Interviewer: A tryptophan on a target loop lies against two phenylalanines of the starting binder. It belongs to an alpha/beta hydrolase from Lentzea, and its partner is an 87-residue minibinder.

The target sequence is MRAGEVAEQRGARVHRHVWSGKPPMPWGPQVEQWVCGEATAVLDAVGGRPLLIGKSLGSAAAAVAAERSLPSVWLTPLLTEPWVVAALGRASVPFLLVGGTADRWWDGTLARRLSPHVLEVQDADHDLRLPGSDEGLSRAVAAVEEFLDSIGWPG

The starting binder is MPAIIFSSKNKNGPDDDEDETEEEYRERKEERRELALKIAKKLVRRFPGKSIDEVAEEYVEIIDQVDPDADFDDLLEVYDLYRELAQ

Modelled complex:
């Protein structure tokens, strides 16, 4: 993920965690508990106050970011899901939302109500891609850099 | 100062696959959608009149039957298609 390269260029130690498989339960708010349980284990092992970066269903980790007051970047977050929106609404520290208008899980109006830090890419899909262009990914990288500058991360 | 990146297992790799052309990516995405549709149709037939939230542990079995390599992100498309078909 190119967002991780941004963090590395700023001197951060980047821990890349791949989810251990499929959640063992059907889709719904209980998936958040599974995601947060795994994220909590990673956070406890890594220590400190890390920046959290997640994509898609990984945005369910927003609940842990809020609970621990950690800055975060959510790429293609599931803004159609009330439990994701509720978790984002509980945040007390800044977070960045990035999404595309061709992504059915994205709601740009809601995103702007949730955070002052939003990048909406016209015609980008759930992977932030447009036909014949990597503009969505390039703009996402620029947005991450701008966001981290605005909050003075890593410090 | 740490950062943690959460990602899914992906047949294209842990990040967007940089050695894949955009056209190859689009073709792979279309193939994944076809598999997700097969899964969603089987779920609707197996659990008529139920939401995906009510589908028991067997939904994982049906997913694995059609696409044993399905991962975390593939579930979203199955869920979305199931919602459409169950209406």
């Amino acid at each position: 993920m190119r967002a991780g390269e941004v963090a590395e260029q700023r001197g951060a130690r980047v821990h890349r965690h791949v989810w251990s498989g499929k959640p063992p339960m059907p889709w719904g708010p209980q998936v958040e508990q599974w995601v947060c349980g795994e994220a909590t284990a990673v956070l406890d092992a890594v220590g400190g106050r890390p920046l959290l970066i997640g994509k898609s269903l990984g945005s369910a980790a927003a609940a842990v970011a809020a609970e621990r007051s950690l800055p975060s970047v959510w790429l293609t977050p599931l803004l159609t899901e009330p439990w994701v929106v509720a978790a984002l609404g509980r945040a007390s520290v800044p977070f960045l939302l990035v999404g595309g208008t061709a992504d059915r899980w994205w709601d740009g109006t809601l995103a702007r109500r949730l955070s002052p830090h939003v990048l909406e890419v016209q015609d980008a899909d759930h992977d932030l891609r447009l036909p014949g262009s990597d503009e969505g990914l390039s703009r996402a990288v620029a947005a991450v850099e701008e966001f981290l500058d605005s909050i003075g991360w890593p410090g | 100062m740490p950062a943690i990146i959460f990602s899914s297992k992906n047949k294209n790799g842990p990040d967007d696959d940089e050695d894949e052309t955009e056209e190859e990516y689009r073709e792979r995405k279309e193939e994944r959608r076809e598999l997700a549709l097969k899964i969603a149709k089987k779920l609707v037939r197996r659990f008529p009149g139920k939401s995906i939230d009510e589908v028991a542990e067997e939904y994982v079995e049906i997913i694995d039957q059609v696409d044993p390599d399905a991962d975390f992100d593939d579930l979203l498309e199955v869920y979305d298609l199931y919602r459409e078909l169950a209406q």

How do they meet?

Designer: The binder's opening strand pairs with two target strands, while its helices lie against nearby loops. That tryptophan, target Trp19, touches binder Phe6 and Phe72. All structures and outcomes here come from computation, not from measurement. Each trial is compared with the template, the best design so far.

Interviewer: The first trial combines Y25H, Y59L and D64I. Better, worse or a tie?

Designer: A predicted tie, so the template stays. Binder His25 still rests against target Asp127 and Arg129, moving its hydrogen bond from Asp127 to Asp125. Binder Leu59 gives up packing on target Met25 and Pro26, and Ile64 cannot keep the salt bridge to target Lys22. Those contacts seem dispensable in this combination.

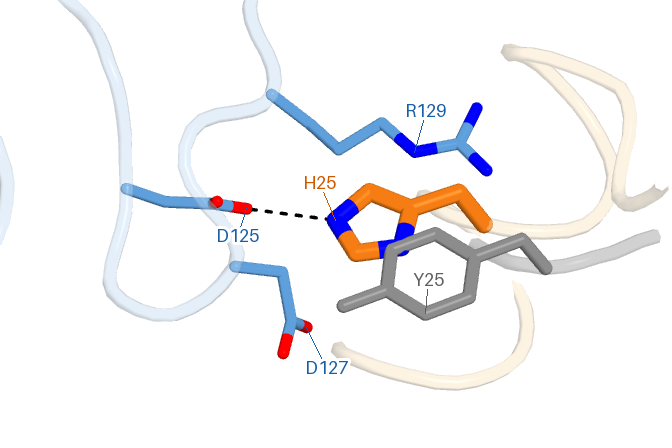
Y25H beside target Asp125, Asp127 and Arg129, with the old side chain gray, the new one orange and target residues blue. Here and below, any dashes link polar atoms that lie close in one sampled model; the text follows the consensus of the predictions, so the two can differ.

Interviewer: What are M1Q, R26N and D64G likely to do to binding?

Designer: Likely nothing, according to the model. Binder Gln1 trades a backbone hydrogen bond with target Arg13 for contacts with Arg49 and Trp153. Binder Asn26 and Gly64 lose salt bridges to target Asp125 and Lys22. Surface salt bridges compete with water and often contribute little, which may apply here.

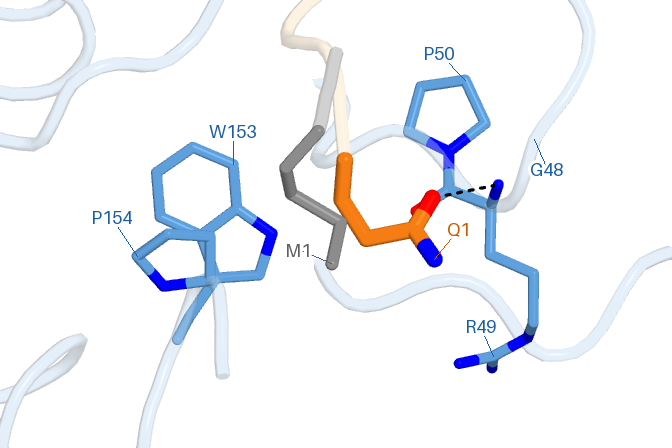
M1Q near target Arg49, Trp153 and Pro154.

Interviewer: Do I4V, S7V and V60I reduce affinity?

Designer: Yes, predicted affinity decreases. Binder Ile4 sits among target Val42, Leu43, Val46 and Leu52. Val4 instead faces target Ala7 and Val14, and its backbone partners switch from Leu51 and Ile53 to Arg13 and His15. The strand appears to have slipped, perhaps outweighing firmer contact from binder Val7 on target Trp19 and binder Ile60 on target Lys22. No single replacement can be blamed.

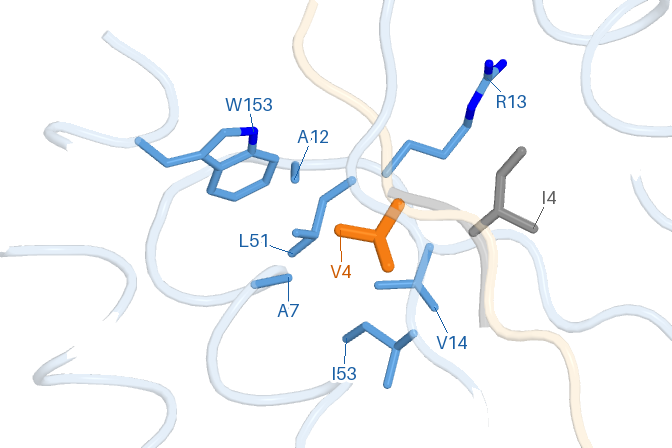
I4V with target Ala7, Val14, Leu51 and Ile53.

Interviewer: Would the P2E variant bind more weakly than the template, or more strongly?

Designer: More strongly, the prediction says, and it becomes the template. Binder Glu2 keeps proline's packing on target Val46 and Pro50 and its backbone pairing with Leu51. Its carboxylate adds a salt bridge to target Arg13 and a hydrogen bond to His15. Reaching the other target strand while keeping the old contacts plausibly explains the gain.

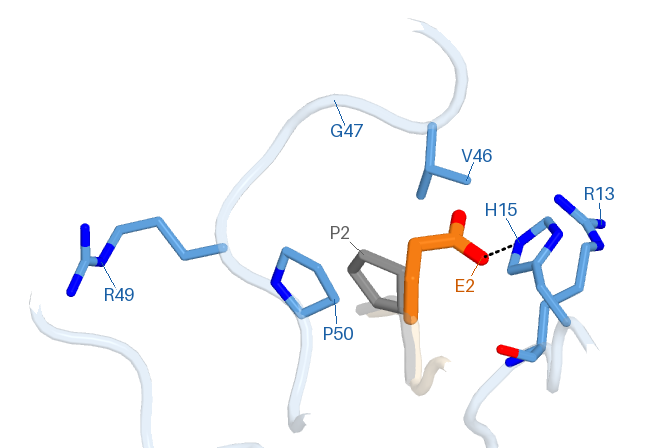
P2E beside target Arg13, His15, Val46 and Pro50.

Interviewer: Do E2V, S8W and F72Y compromise binding?

Designer: Yes, modelled binding suffers. Binder Val2 loses the polar links to target Arg13 and His15. Binder Trp8, replacing a serine that made little contact, occupies the patch of target Trp19, Pro23, Trp34 and Leu57. Binder Tyr72 leaves both tryptophans and hydrogen-bonds to the backbone of target Pro26. The rings may compete for space, though the replacements' effects cannot be separated.

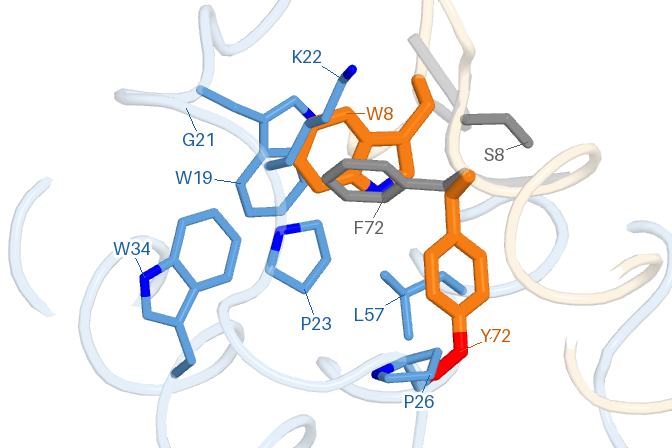
F72Y and S8W among target Trp19, Pro23, Pro26, Trp34 and Leu57.

Interviewer: How would you tag F6H, E18Q and Y25E: better, worse or tie?

Designer: Far worse in the prediction, which finds no reliable placement for the binder. In the template, binder Phe6 nestles against target Trp19, Ala39 and Leu52, Glu18 pairs with target Arg2, and Tyr25 hydrogen-bonds to target Asp125 and Asp127. A polar ring in a greasy pocket, a lost charge or a glutamate beside aspartates could each hurt, but that is inference.

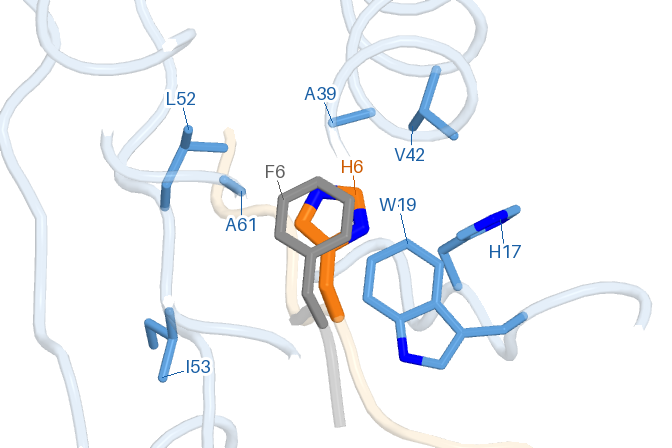
F6H with target His17, Trp19, Ala39 and Leu52.

Interviewer: What is E77R likely to do?

Designer: No change in binding is expected. Binder Glu77 forms a salt bridge with target Arg104, whereas Arg77 only grazes target Trp105. Since even reversing the charge is tolerated, that bridge probably adds little.

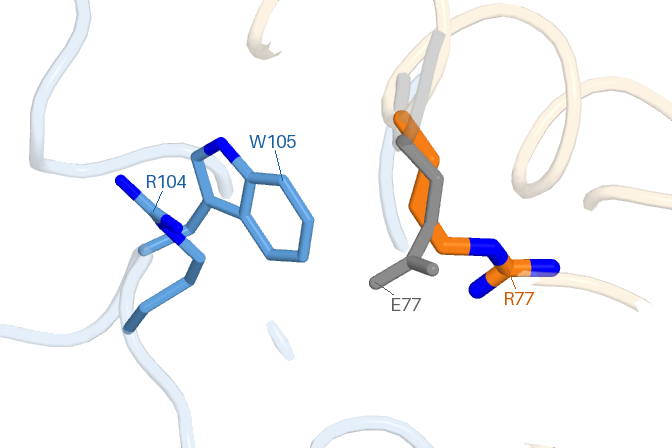
E77R near target Arg104 and Trp105.

Interviewer: Does D53E lower affinity?

Designer: No, computed affinity seems steady. Either acid at binder position 53 leans on target Pro26, and the extra methylene finds no new partner.

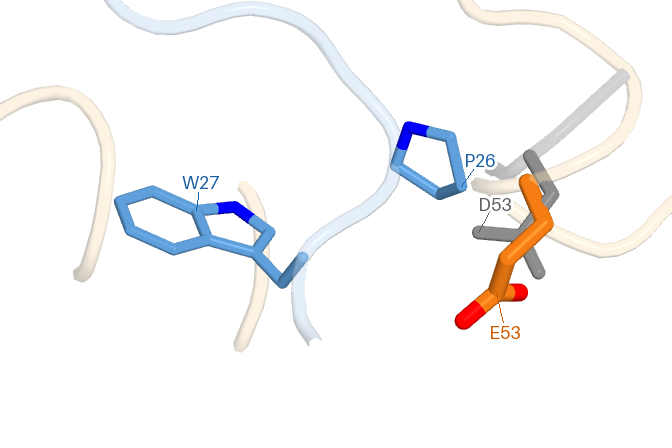
D53E beside target Pro26 and Trp27.

Interviewer: Would L76V make binding weaker or stronger?

Designer: Probably neither; the predictions are roughly equal. Binder Val76 touches target Trp27, Leu78 and Trp105 just as leucine does, suggesting that this patch accepts a smaller hydrophobic side chain. Binder Asp73 loses hydrogen bonds to target Ser56 and His126 without evident net cost. The template keeps leucine.

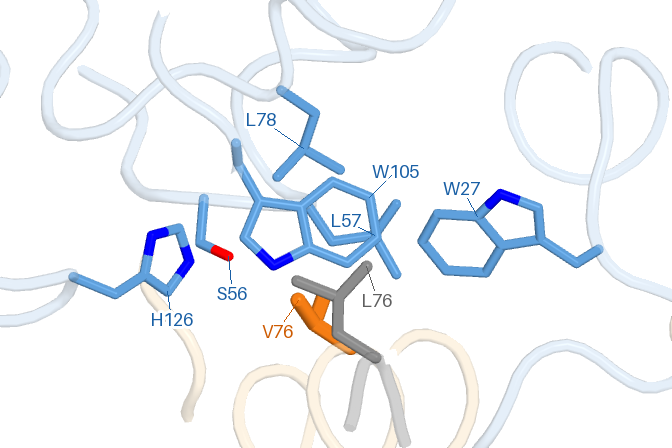
L76V against target Trp27, Leu78 and Trp105.

Interviewer: Does I5M compromise binding relative to the template?

Designer: No, it is predicted to match it. Binder Met5 retains isoleucine's contacts with target Val14, Arg16 and Ile53, and also reaches target Met1 and Gly4. Backbone pairing with target His15 and His17 persists, and may matter more than the added reach.

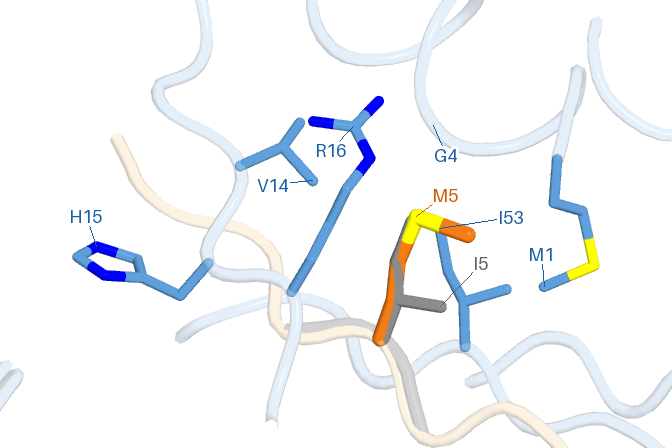
I5M among target Met1, Gly4, Val14, Arg16 and Ile53.

Interviewer: Take E2L, D15H and D73Y together. Better, worse or a tie?

Designer: Worse, as modelled. Binder Leu2 still touches target Arg13 but cannot form the salt bridge or the hydrogen bond to target His15. Binder Tyr73 stays against target His126 while losing aspartate's hydrogen bonds and its salt bridge to target Lys55. Binder position 15 has little contact to lose, so the missing carboxylates at 2 and 73 are the likelier causes.

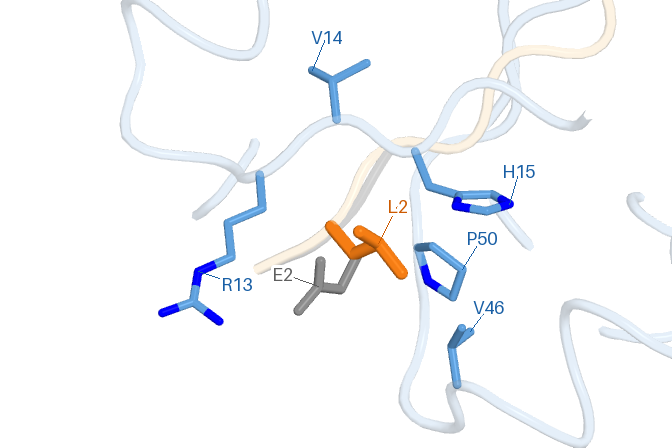
E2L near target Arg13, His15, Val46 and Pro50.

Interviewer: What are A3K, D73N and E77G likely to do to binding?

Designer: Diminish it greatly, by prediction, leaving no trustworthy bound arrangement. Binder Ala3 pairs through its backbone with target Arg13 and His15, where a long lysine might crowd the strand. The other replacements remove charges facing target Lys55 and Arg104, and glycine can loosen a helix. This trial cannot distinguish those possibilities.

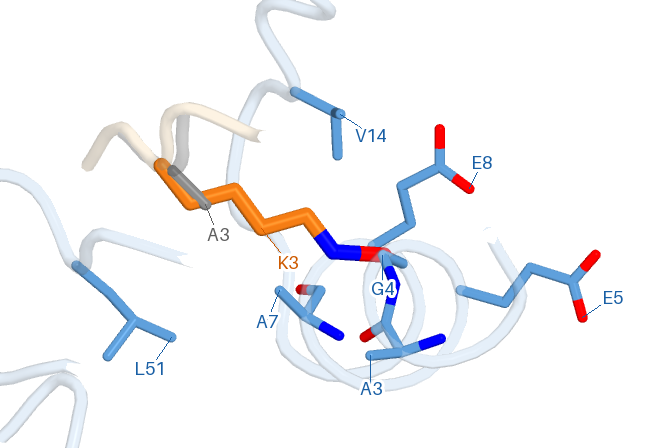
A3K with target Ala7, Glu8, Val14 and Leu51.

Interviewer: Does F72R reduce affinity for the target?

Designer: Yes, predicted affinity falls sharply. Binder Arg72 keeps contact with target Pro23 and Leu57 and hydrogen-bonds to the backbone of Gly21, but loses phenylalanine's packing on Trp19 and Trp34. A charged group appears a poor substitute for a nonpolar ring in this aromatic pocket.

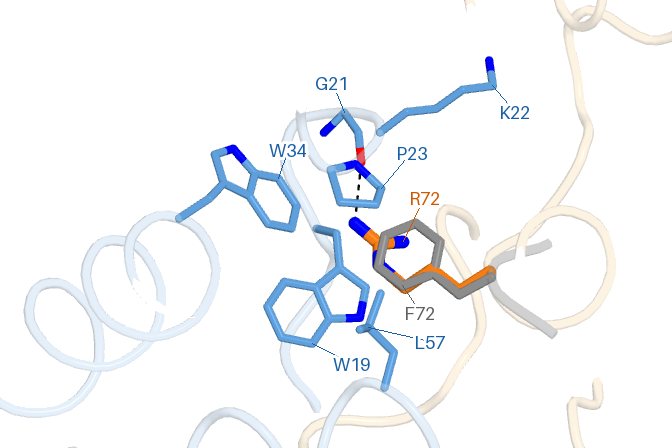
F72R among target Trp19, Gly21, Pro23, Trp34 and Leu57.

Interviewer: Would a variant with M1P, E20L and A56K bind more weakly or more strongly?

Designer: Stronger binding is expected, and all three join Glu2 in the template. Binder Pro1 keeps the backbone bond to target Arg13, exchanging contact with Trp153 for Gly11 and Ala12. Binder Leu20 makes a backbone hydrogen bond to target Arg129, which glutamate only brushed, while binder Lys56 eases away from target Met25. Binder Asp16 and Asp17 also gain hydrogen bonds, so that loop may settle better, but the credit belongs to the set.

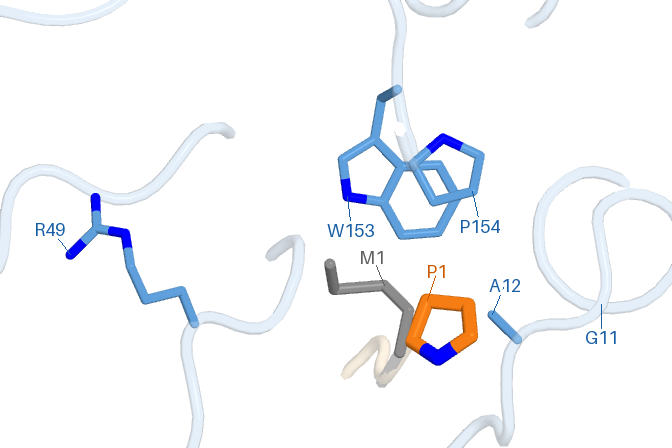
M1P beside target Gly11, Ala12, Trp153 and Pro154.

Interviewer: Does K9F compromise binding against that template?

Designer: Yes, severely, in the model. Binder Lys9 has no lasting target contact, and Phe9 merely skims target Trp19. Farther away, binder Tyr59 loses its hold on target Pro23 and Pro24, and binder Asp73 its hydrogen bond to target His126. The local contacts do not explain so large a drop.

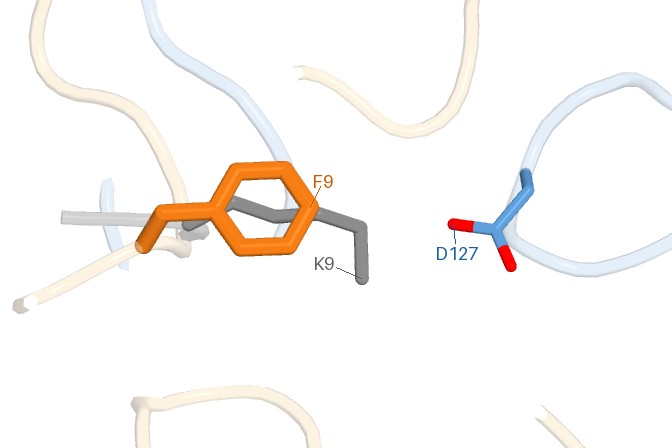
K9F shown with target Asp127.

Interviewer: And K9F combined with R26E and E27R: better, worse or tie?

Designer: Predicted worse, so the template stands. Binder Phe9 again hardly meets target Trp19, and binder positions 26 and 27 lack stable target contacts before and after. The same contacts of binder Tyr59 disappear, hinting at an indirect effect of Phe9, though the cause remains unclear.

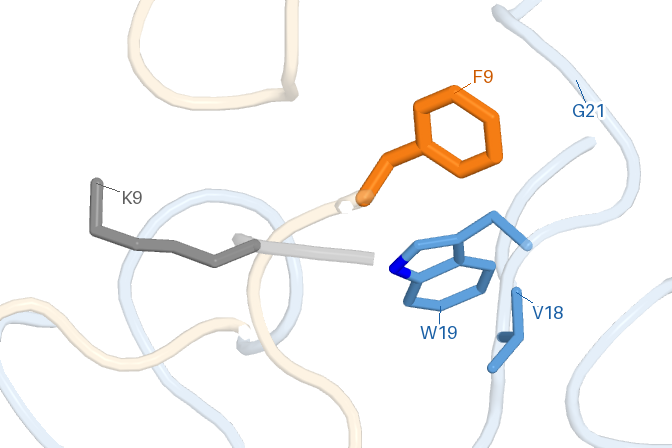
K9F near target Val18, Trp19 and Gly21, with the old binder laid onto the new pose.

Interviewer: Which design comes out best overall?

Designer: The one carrying M1P, P2E, E20L and A56K. It is predicted to bind far better than the start, with a confidently modelled interface.

Its sequence is PEAIIFSSKNKNGPDDDEDLTEEEYRERKEERRELALKIAKKLVRRFPGKSIDEVKEEYVEIIDQVDPDADFDDLLEVYDLYRELAQ

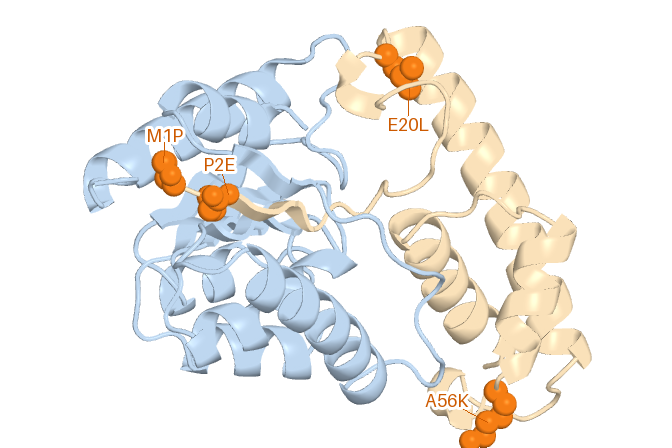
The whole final complex, with the target pale blue, the binder pale orange and side chains that differ from the start as orange spheres.

Interviewer: What does this target want from a binder?

Designer: The predictions favor a binder strand paired between target Arg13 to His17 and Leu51 to Lys55. On that strand they favor glutamate at 2, beside target Arg13 and His15, and hydrophobic Ile4 and Phe6 flanking either isoleucine or methionine at 5. Support for Ile4, Phe6 and a small Ala3 comes only from combined replacements, as does support for Pro1, Leu20, Lys56 and an acidic Asp73 facing target Lys55.

On the binder's helices, they favor Phe72 against target Trp19 and Trp34, and leucine or valine at 76 against target Trp27 and Trp105. The salt bridges from binder positions 26, 64 and 77 look negotiable. The predictions argue against shifting the strand, stripping the carboxylate from position 2, putting arginine at 72 or placing phenylalanine at 9.